# Mutating a nanobody against CsgC

A tryptophan, the only one in its chain, sits on a strand beside other aromatic residues in the curli assembly protein CsgC from Pollutimonas. This patch and its neighboring loops form the target site for a 125-residue nanobody. All structures and outcomes here are computed, and none is measured.

Target sequence: MVADSNIQVWLETFAKAQPAVVVPYVRSSADTTLRYKVRTVKKSDTGKTVIGQGGVVTVLANVPAALSHMSLSRTPNDECEIDLVLSEAGAADRNYHFKCPD

Starting nanobody: QVQLQESGGGTVQPGGSLKLSCSAAPESGIIILLMGWFRQAPGQEREFVAGILWLTGIAYYADSVKGRFTISRDNAMNAVYLQMNSVKAEDTAVYYCAALVIDTSSSPGEGSYYWGQGTQVTVSS

Modelled complex:
């Protein structure tokens, strides 16, 4: 395999920010360029919000790279989920699903 | 905006040790995501050495320095340190402190890297 990446994805939450800031990170075992899409879905008593973000990130082997951050404010009983898709040339898309931190 | 100030560079014998320091002075609304060190030797591209996630303290290293260098942080002082042990001639370079930050007063997006001015490390007998 010419390109073979072991990819890890996680979120960090900076709860002291107002509103709280969530940052997705990616780490790859090899140098790579990734296209990403982040879809945040928030359902509340007053409706549903869908926010899409995306971009391209150059990832150095074994060095965490931050993706587009997001600001989250939540009310009681909100449902909030984050979907992330990573695309690498020559590889199938990778999908990641998270509940919003709180 | 964040200001980075490196110190601790100098000349060290092969097999010796040296400790680099970097302090950060972030402006209001700036969140530091990651701090770390890159280096550049003459005729070479700038390369990653070590980094530390600011929130968790988890450290990451280039393969060429694993087991010899240790990165650590002091969140109260907004400082990051690079302990360089068992140094080799190929460690000779200008070492740059780097910080990946986001500005909470701006639109969501990717963070920005800020760089120090660099500090010379020379490994010489």
């Amino acid at each position: 395999m010419v390109a073979d990446s072991n990819i890890q994805v996680w979120l960090e939450t900076f709860a002291k920010a107002q509103p709280a800031v969530v940052v997705p990170y990616v780490r790859s075992s090899a140098d790579t360029t990734l296209r990403y899409k982040v879809r945040t879905v928030k359902k509340s008593d007053t409706g549903k919000t869908v926010i899409g973000q995306g971009g391209v990130v150059t990832v150095l082997a074994n060095v965490p790279a931050a993706l587009s951050h997001m600001s989250l404010s939540r009310t009681p009983n909100d449902e909030c989920e984050i979907d992330l898709v990573l695309s690498e040339a020559g590889a199938a898309d990778r999908n990641y699903h998270f509940k919003c931190p709180d | 905006q964040v200001q980075l100030q490196e110190s601790g560079g100098g000349t060290v014998q092969p097999g010796g040790s040296l400790k680099l320091s970097c302090s950060a002075a972030p402006e209001s609304g700036i969140i530091i995501l990651l701090m770390g060190w890159f280096r550049q030797a003459p005729g070479q591209e700038r390369e990653f050495v070590a980094g530390i996630l600011w929130l968790t303290g988890i450290a990451y290293y280039a393969d060429s320095v694993k087991g010899r260098f240790t990165i650590s942080r002091d969140n109260a002082m907004n400082a990051v340190y690079l302990q360089m042990n068992s140094v080799k001639a190929e460690d000779t370079a200008v070492y740059y402190c780097a910080a990946l930050v986001i500005d909470t007063s701006s639109s969501p997006g990717e963070g920005s890297y800020y760089w120090g001015q660099g500090t010379q490390v020379t490994v010489s007998s």

Numbering is sequential along each chain, with no antibody scheme. Mutations are always in the binder, and each trial is compared with the parent sequence, the best design so far.

## Trial 1: Ile102→Ser + Pro108→Gln + Glu110→His

In CDR3, Ile102 and Pro108 rest against target His69, while Glu110 packs and hydrogen-bonds with target Tyr36. Predicted affinity falls sharply. Ser102 hydrogen-bonds to His69 and Gln108 meets target Gln53, but His110 only grazes the surface. Losing Tyr36 may outweigh the gains, though no mutation is isolated.

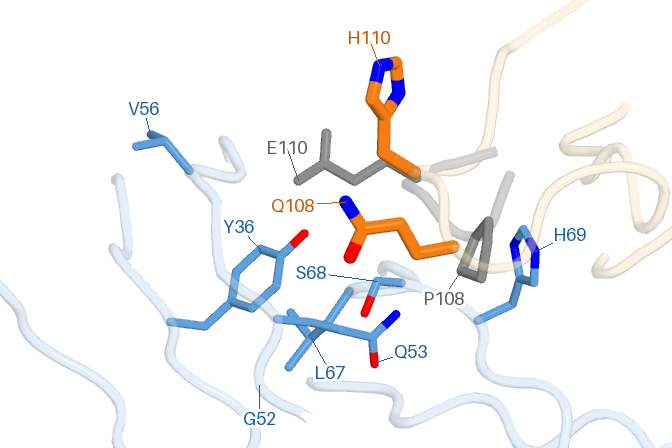
Glu110→His and Pro108→Gln near target Tyr36, Gln53 and His69, with old side chains gray, new ones orange and target residues blue. Dashes in these pictures mark polar contacts in a single prediction; the description keeps to bonds found in a majority of the models.

## Trial 2: Leu33→Asn

Leu33 in CDR1 lies against target Phe14 and Val23. The mutation is predicted to be very harmful. No reliable pose emerges, probably because a polar amide is poorly suited to this hydrophobic patch.

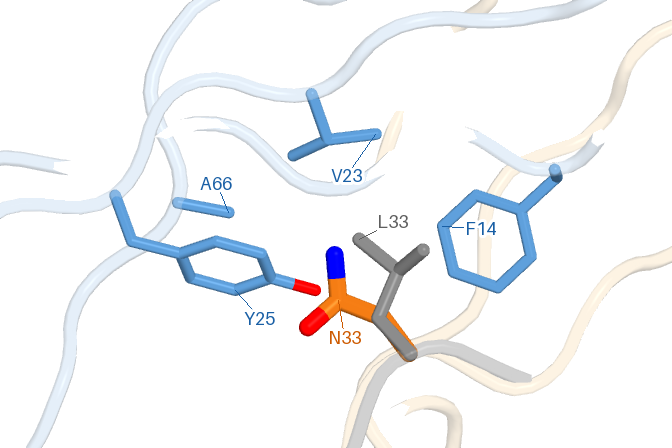
Leu33→Asn, overlaid on the parent pose, near target Phe14, Val23 and Tyr25.

## Trial 3: Pro108→Ser

Pro108 in CDR3 contacts target His69. The variant ranks about the same. Ser108 makes only glancing contact, but binder Ser107 gains backbone hydrogen bonding with target Ser71, which may compensate.

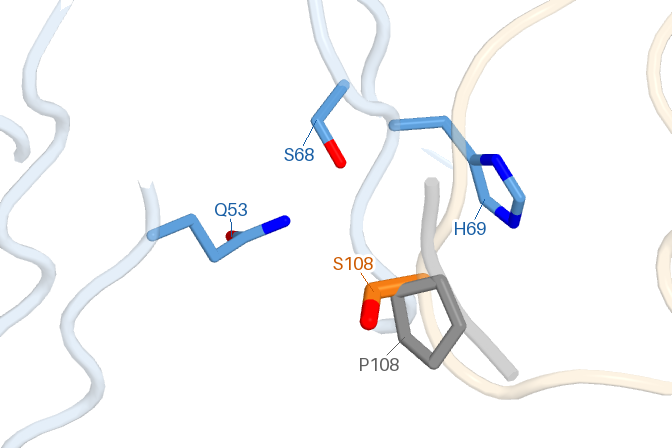
Pro108→Ser near target Gln53, Ser68 and His69.

## Trial 4: Leu34→Asn

Leu34 in CDR1 sits against target Pro64. The change is predicted to be harmless. Asn34 merely brushes target Tyr25, and binder Tyr60 trades target Arg27 for Val63. Other packing is lost too, so the contacts do not explain this tolerance.

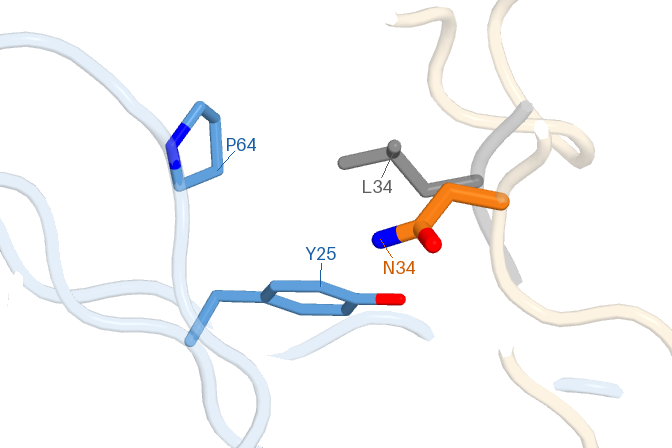
Leu34→Asn beside target Tyr25 and Pro64.

## Trial 5: Tyr60→Met

Tyr60 in CDR2 touches target Arg27 and Pro64. Predicted affinity rises, and Met60 enters the parent sequence. It keeps both partners. Elsewhere, binder Phe38 gains target Val63, Glu110 gains target Leu67, and Gly111 pairs backbones with target Ala66, while Leu53 leaves target Tyr25. A slimmer, flexible side chain may let the nanobody settle more closely.

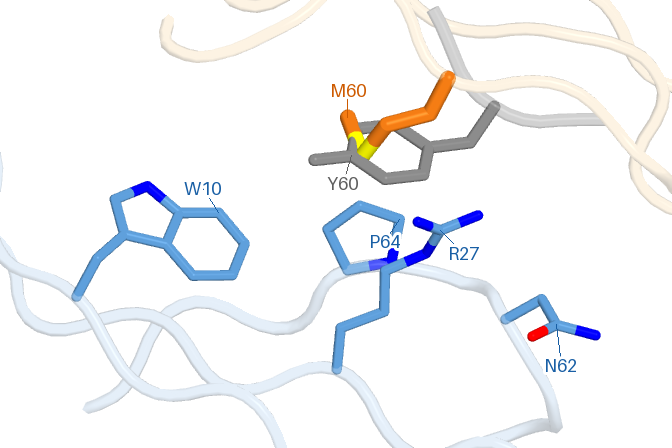
Tyr60→Met among target Trp10, Arg27 and Pro64.

## Trial 6: Ser107→Ala

Ser107 in CDR3 only skims target His69. Predicted affinity holds steady, and the parent sequence stays. Alanine is equally peripheral, suggesting that the hydroxyl contributes little.

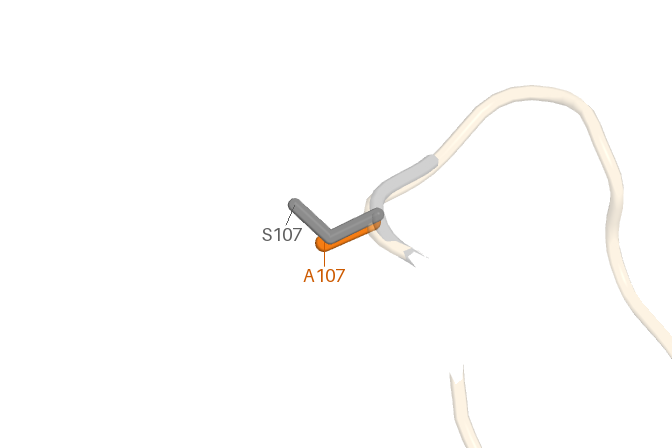
Ser107→Ala, with no target residue close enough to draw.

## Trial 7: Ile32→Thr + Ile102→Leu + Gly109→Ala

Ile32 in CDR1 grazes target Phe14. In CDR3, Ile102 contacts target His69 and Gly109 hydrogen-bonds to its backbone. The variant ranks far worse. It has no dependable pose. Even a methyl group at 109 might disturb backbone pairing, but the other mutations could also be responsible.

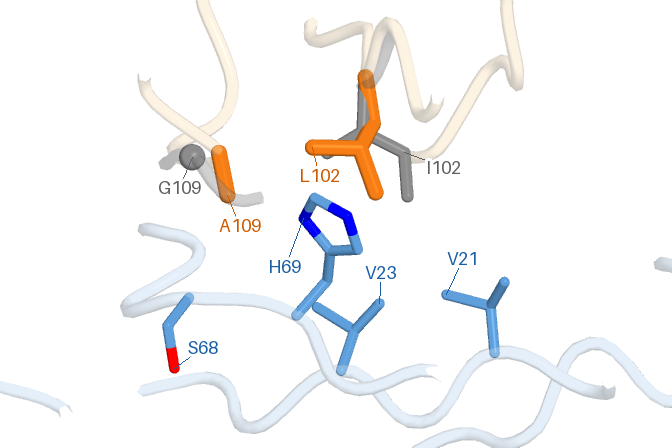
Ile102→Leu and Gly109→Ala near target Val21, Ser68 and His69.

## Trial 8: Leu53→Ile + Leu55→Pro + Ser107→Phe

In CDR2, Leu53 meets target Trp10 and Leu55 meets target Glu12 and Phe14; Ser107 brushes target His69. The combination is predicted to be strongly harmful. Ile53 and Pro55 keep those partners, and Ile53 adds more. However, Phe107 finds no lasting contact and Gly109 loses its bonding to His69, so the cost may lie in a disturbed CDR3.

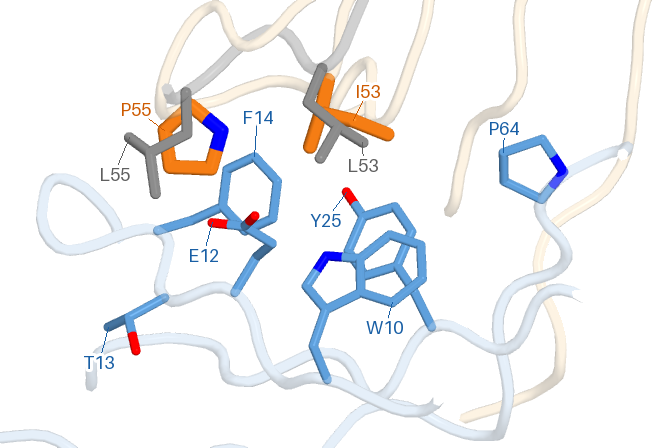
Leu53→Ile and Leu55→Pro near target Trp10, Glu12 and Phe14.

## Trial 9: Leu33→Tyr + Leu34→Phe + Leu100→Phe

Leu33 nestles among target Phe14, Val23 and Tyr25, Leu34 touches target Pro64, and Leu100 in CDR3 skims target Tyr25, Pro64 and Ala66. Predicted affinity falls steeply. The rings find new contacts, but the pose shifts, separating binder Ile31 from target Phe14, Phe48 from target Val63, and Leu55 from target Glu12. The combined bulk probably does not fit.

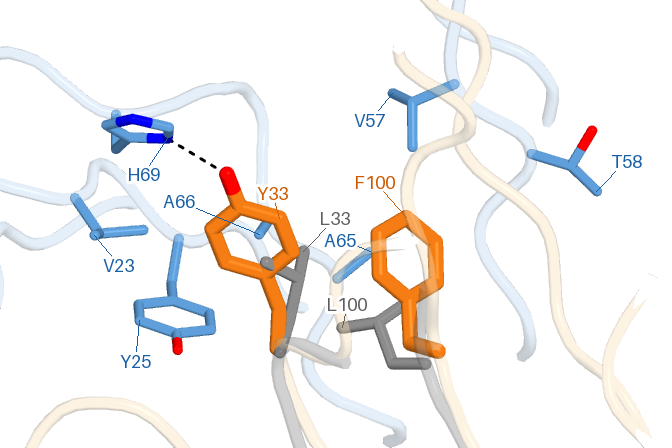
Leu33→Tyr and Leu100→Phe near target Val23, Tyr25 and Ala66, with the old binder overlaid on the new pose.

## Trial 10: Ile31→Lys + Leu34→Ile + Gly109→His

Ile31 in CDR1 leans on target Phe14, Leu34 on target Pro64, and Gly109 pairs with target His69. This design ranks much worse. Its placement is uncertain. A charge beside Phe14 or a large side chain replacing glycine could each be to blame.

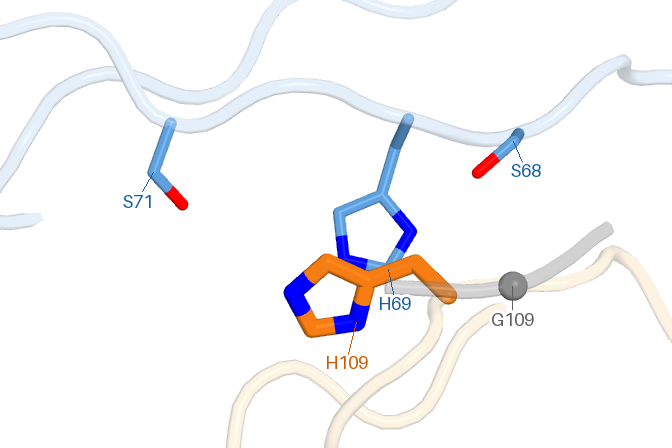
Gly109→His, overlaid on the parent pose, near target Ser68, His69 and Ser71.

## Trial 11: Ser106→Leu

Ser106 in CDR3 has no consistent target contact. The mutation is predicted to be harmful. Leucine has none either, and Gly109 even gains a hydrogen bond to target Ser68. The contacts leave the result unexplained.

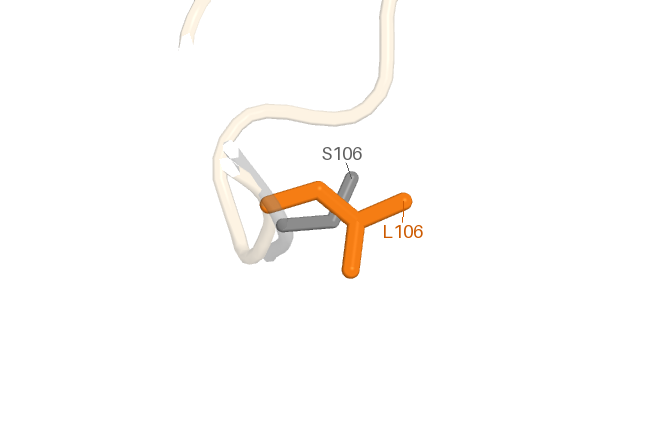
Ser106→Leu, with no target residue within drawing range.

## Trial 12: Leu33→Val + Thr56→Ser + Tyr113→Asp

Leu33 contacts target Phe14, Val23 and Tyr25, and Thr56 in CDR2 hydrogen-bonds to target Glu12. Tyr113 in CDR3 lies on target Val63 and bonds to the backbone of target Pro64. Predicted affinity falls a long way. No trustworthy pose remains. Valine may be too short for its patch, and aspartate is unlikely to replace tyrosine's packing.

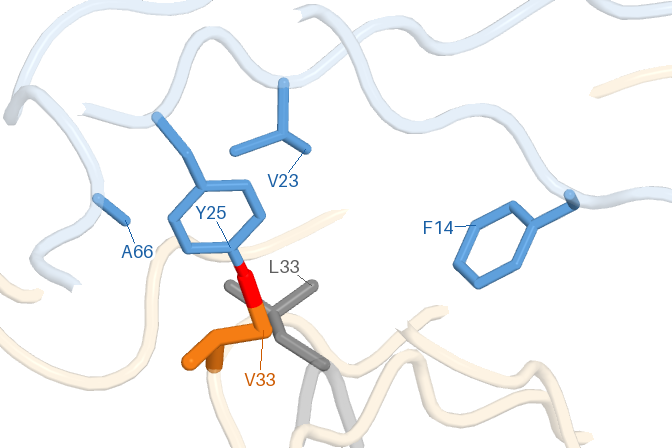
Leu33→Val near target Phe14, Val23 and Tyr25.

## Trial 13: Ile31→Leu + Leu34→Phe + Ile102→Val

The old residues touch target Phe14, Pro64 and His69, respectively. The set is predicted to be helpful, and all three mutations join the parent sequence. Those contacts persist, and Leu31 also reaches target Val21. Binder Met60, Leu100 and Thr104 gain target Trp10, Ala66 and Val21, respectively. Reshaping hydrophobic side chains seems to improve the fit, though the credit cannot be divided.

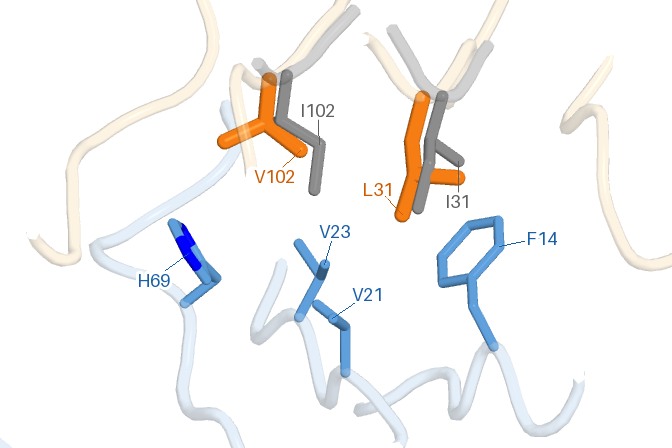
Ile31→Leu and Ile102→Val near target Phe14, Val21 and His69.

## Trial 14: Leu33→Phe + Phe34→Ser + Leu55→Ala

Leu33 occupies the patch of target Phe14, Val23 and Tyr25, Phe34 covers target Pro64, and Leu55 touches target Glu12 and Phe14. The variant ranks far worse. It cannot be placed with confidence. Crowding at 33 and lost packing at 55 are plausible causes; Ser34 is less suspect, since asparagine is tolerated there in the starting design.

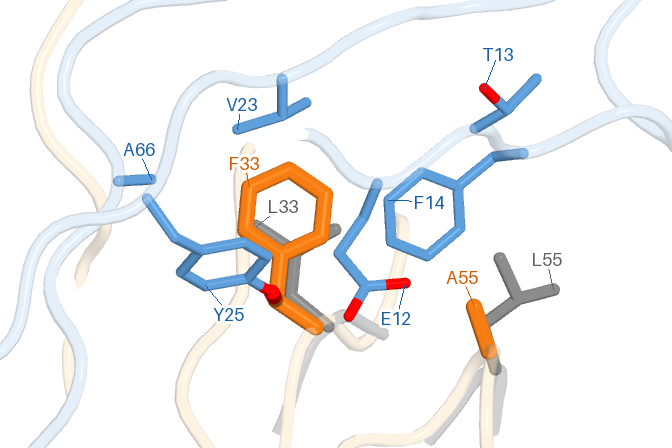
Leu33→Phe and Leu55→Ala near target Glu12, Phe14 and Val23.

## Trial 15: Thr56→Ser

Thr56 hydrogen-bonds to target Glu12. The swap is predicted to be harmless, and it is not carried forward. Serine keeps the bond, so the methyl group appears dispensable. This points to Leu33→Val, Tyr113→Asp or both as the problem in trial 12.

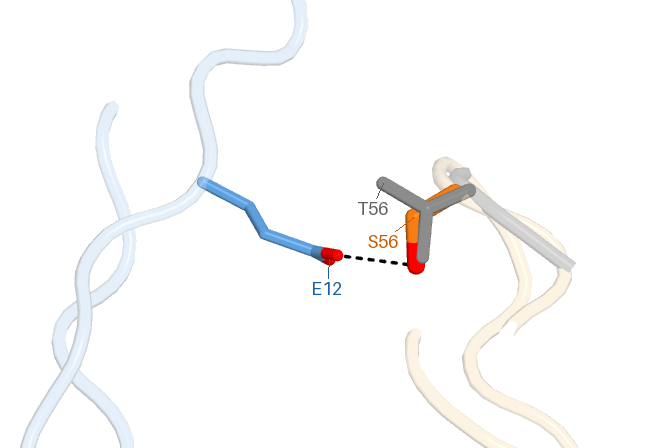
Thr56→Ser beside target Glu12.

## Trial 16: Leu53→Phe + Leu55→Ile + Ser107→Arg

Leu53 rests on target Trp10, Leu55 spans target Glu12 and Phe14, and Ser107 grazes target His69. Predicted affinity falls. Phe53 adds target Tyr25 and Pro64, but Ile55 loses Glu12 and binder Met60 loses Trp10, while Arg107 stays peripheral. The rearranged CDR2 packing may cost more than it adds.

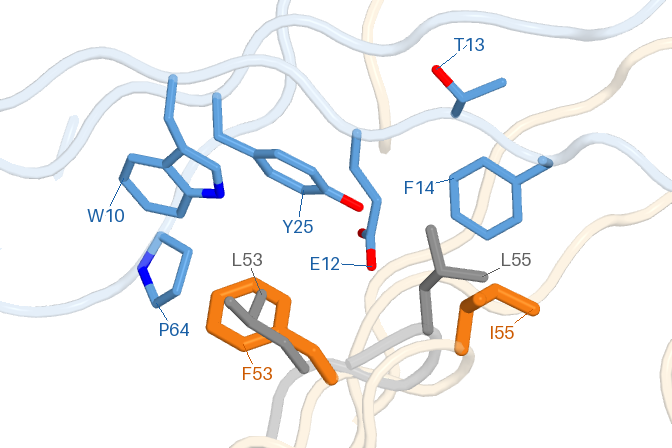
Leu53→Phe and Leu55→Ile near target Trp10, Glu12, Phe14 and Tyr25.

## Trial 17: Leu53→Met + Leu55→Met + Glu110→Tyr

The leucines cover target Trp10, Glu12 and Phe14, while Glu110 bonds to target Tyr36 and touches target Leu67. The design ranks worse. Both methionines still pack, but Tyr110 has no stable partner, and hydrogen bonding is lost between Gly111 and target Ala66 and reduced between Gly109 and target His69. Glutamate may anchor this stretch of CDR3, consistent with trial 1.

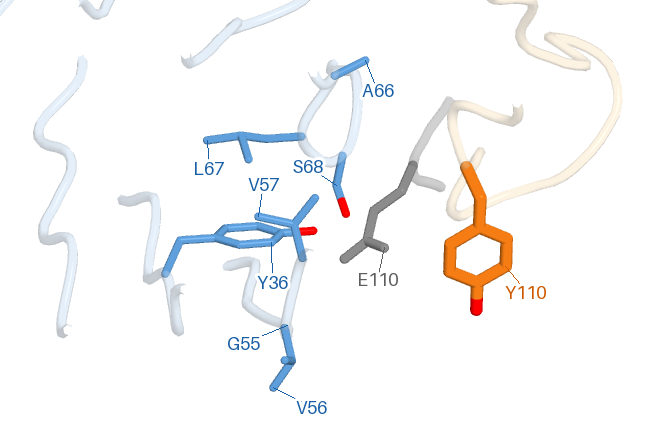
Glu110→Tyr near target Tyr36, Ala66 and Leu67.

## The best design

The trial 13 design, Ile31→Leu + Leu34→Phe + Tyr60→Met + Ile102→Val, ranks far better than the start, and its interface is confidently predicted.

Final sequence: QVQLQESGGGTVQPGGSLKLSCSAAPESGILILFMGWFRQAPGQEREFVAGILWLTGIAMYADSVKGRFTISRDNAMNAVYLQMNSVKAEDTAVYYCAALVVDTSSSPGEGSYYWGQGTQVTVSS

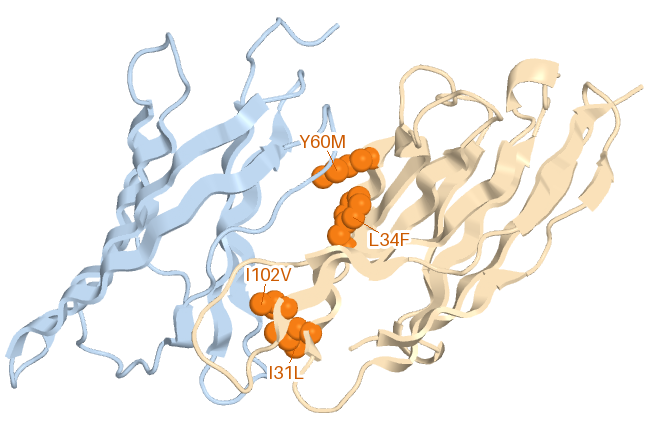
The whole complex, with the target pale blue, the binder pale orange and side chains that differ from the start as orange spheres.

## What CsgC wants from a binder

The predictions favor medium-sized hydrophobic side chains over the target's strands: binder Leu31, Leu33 and Leu55 around target Phe14, and Leu53 and Met60 against target Trp10. Methionine at 60 is the only improvement isolated by a single mutation. Either threonine or serine at 56 supplies a hydroxyl for target Glu12.

Along the target's loop, they favor binder Phe38, Phe48 and Tyr113 on target Val63, and Val102 on target His69. Binder Gly109 and Gly111 pair backbones with target His69 and Ala66, while Glu110 reaches target Tyr36. Phe34 covers target Pro64, although that binder position also accepts asparagine. Alanine at 107 and serine at 108 are tolerated.

The predictions argue against asparagine at 33 and leucine at 106. Every design that replaces Leu33, Gly109 or Glu110 ranks worse, though most carry other mutations too. Added bulk deserves caution even when it makes new contacts, since it can come at the expense of existing packing and backbone hydrogen bonds.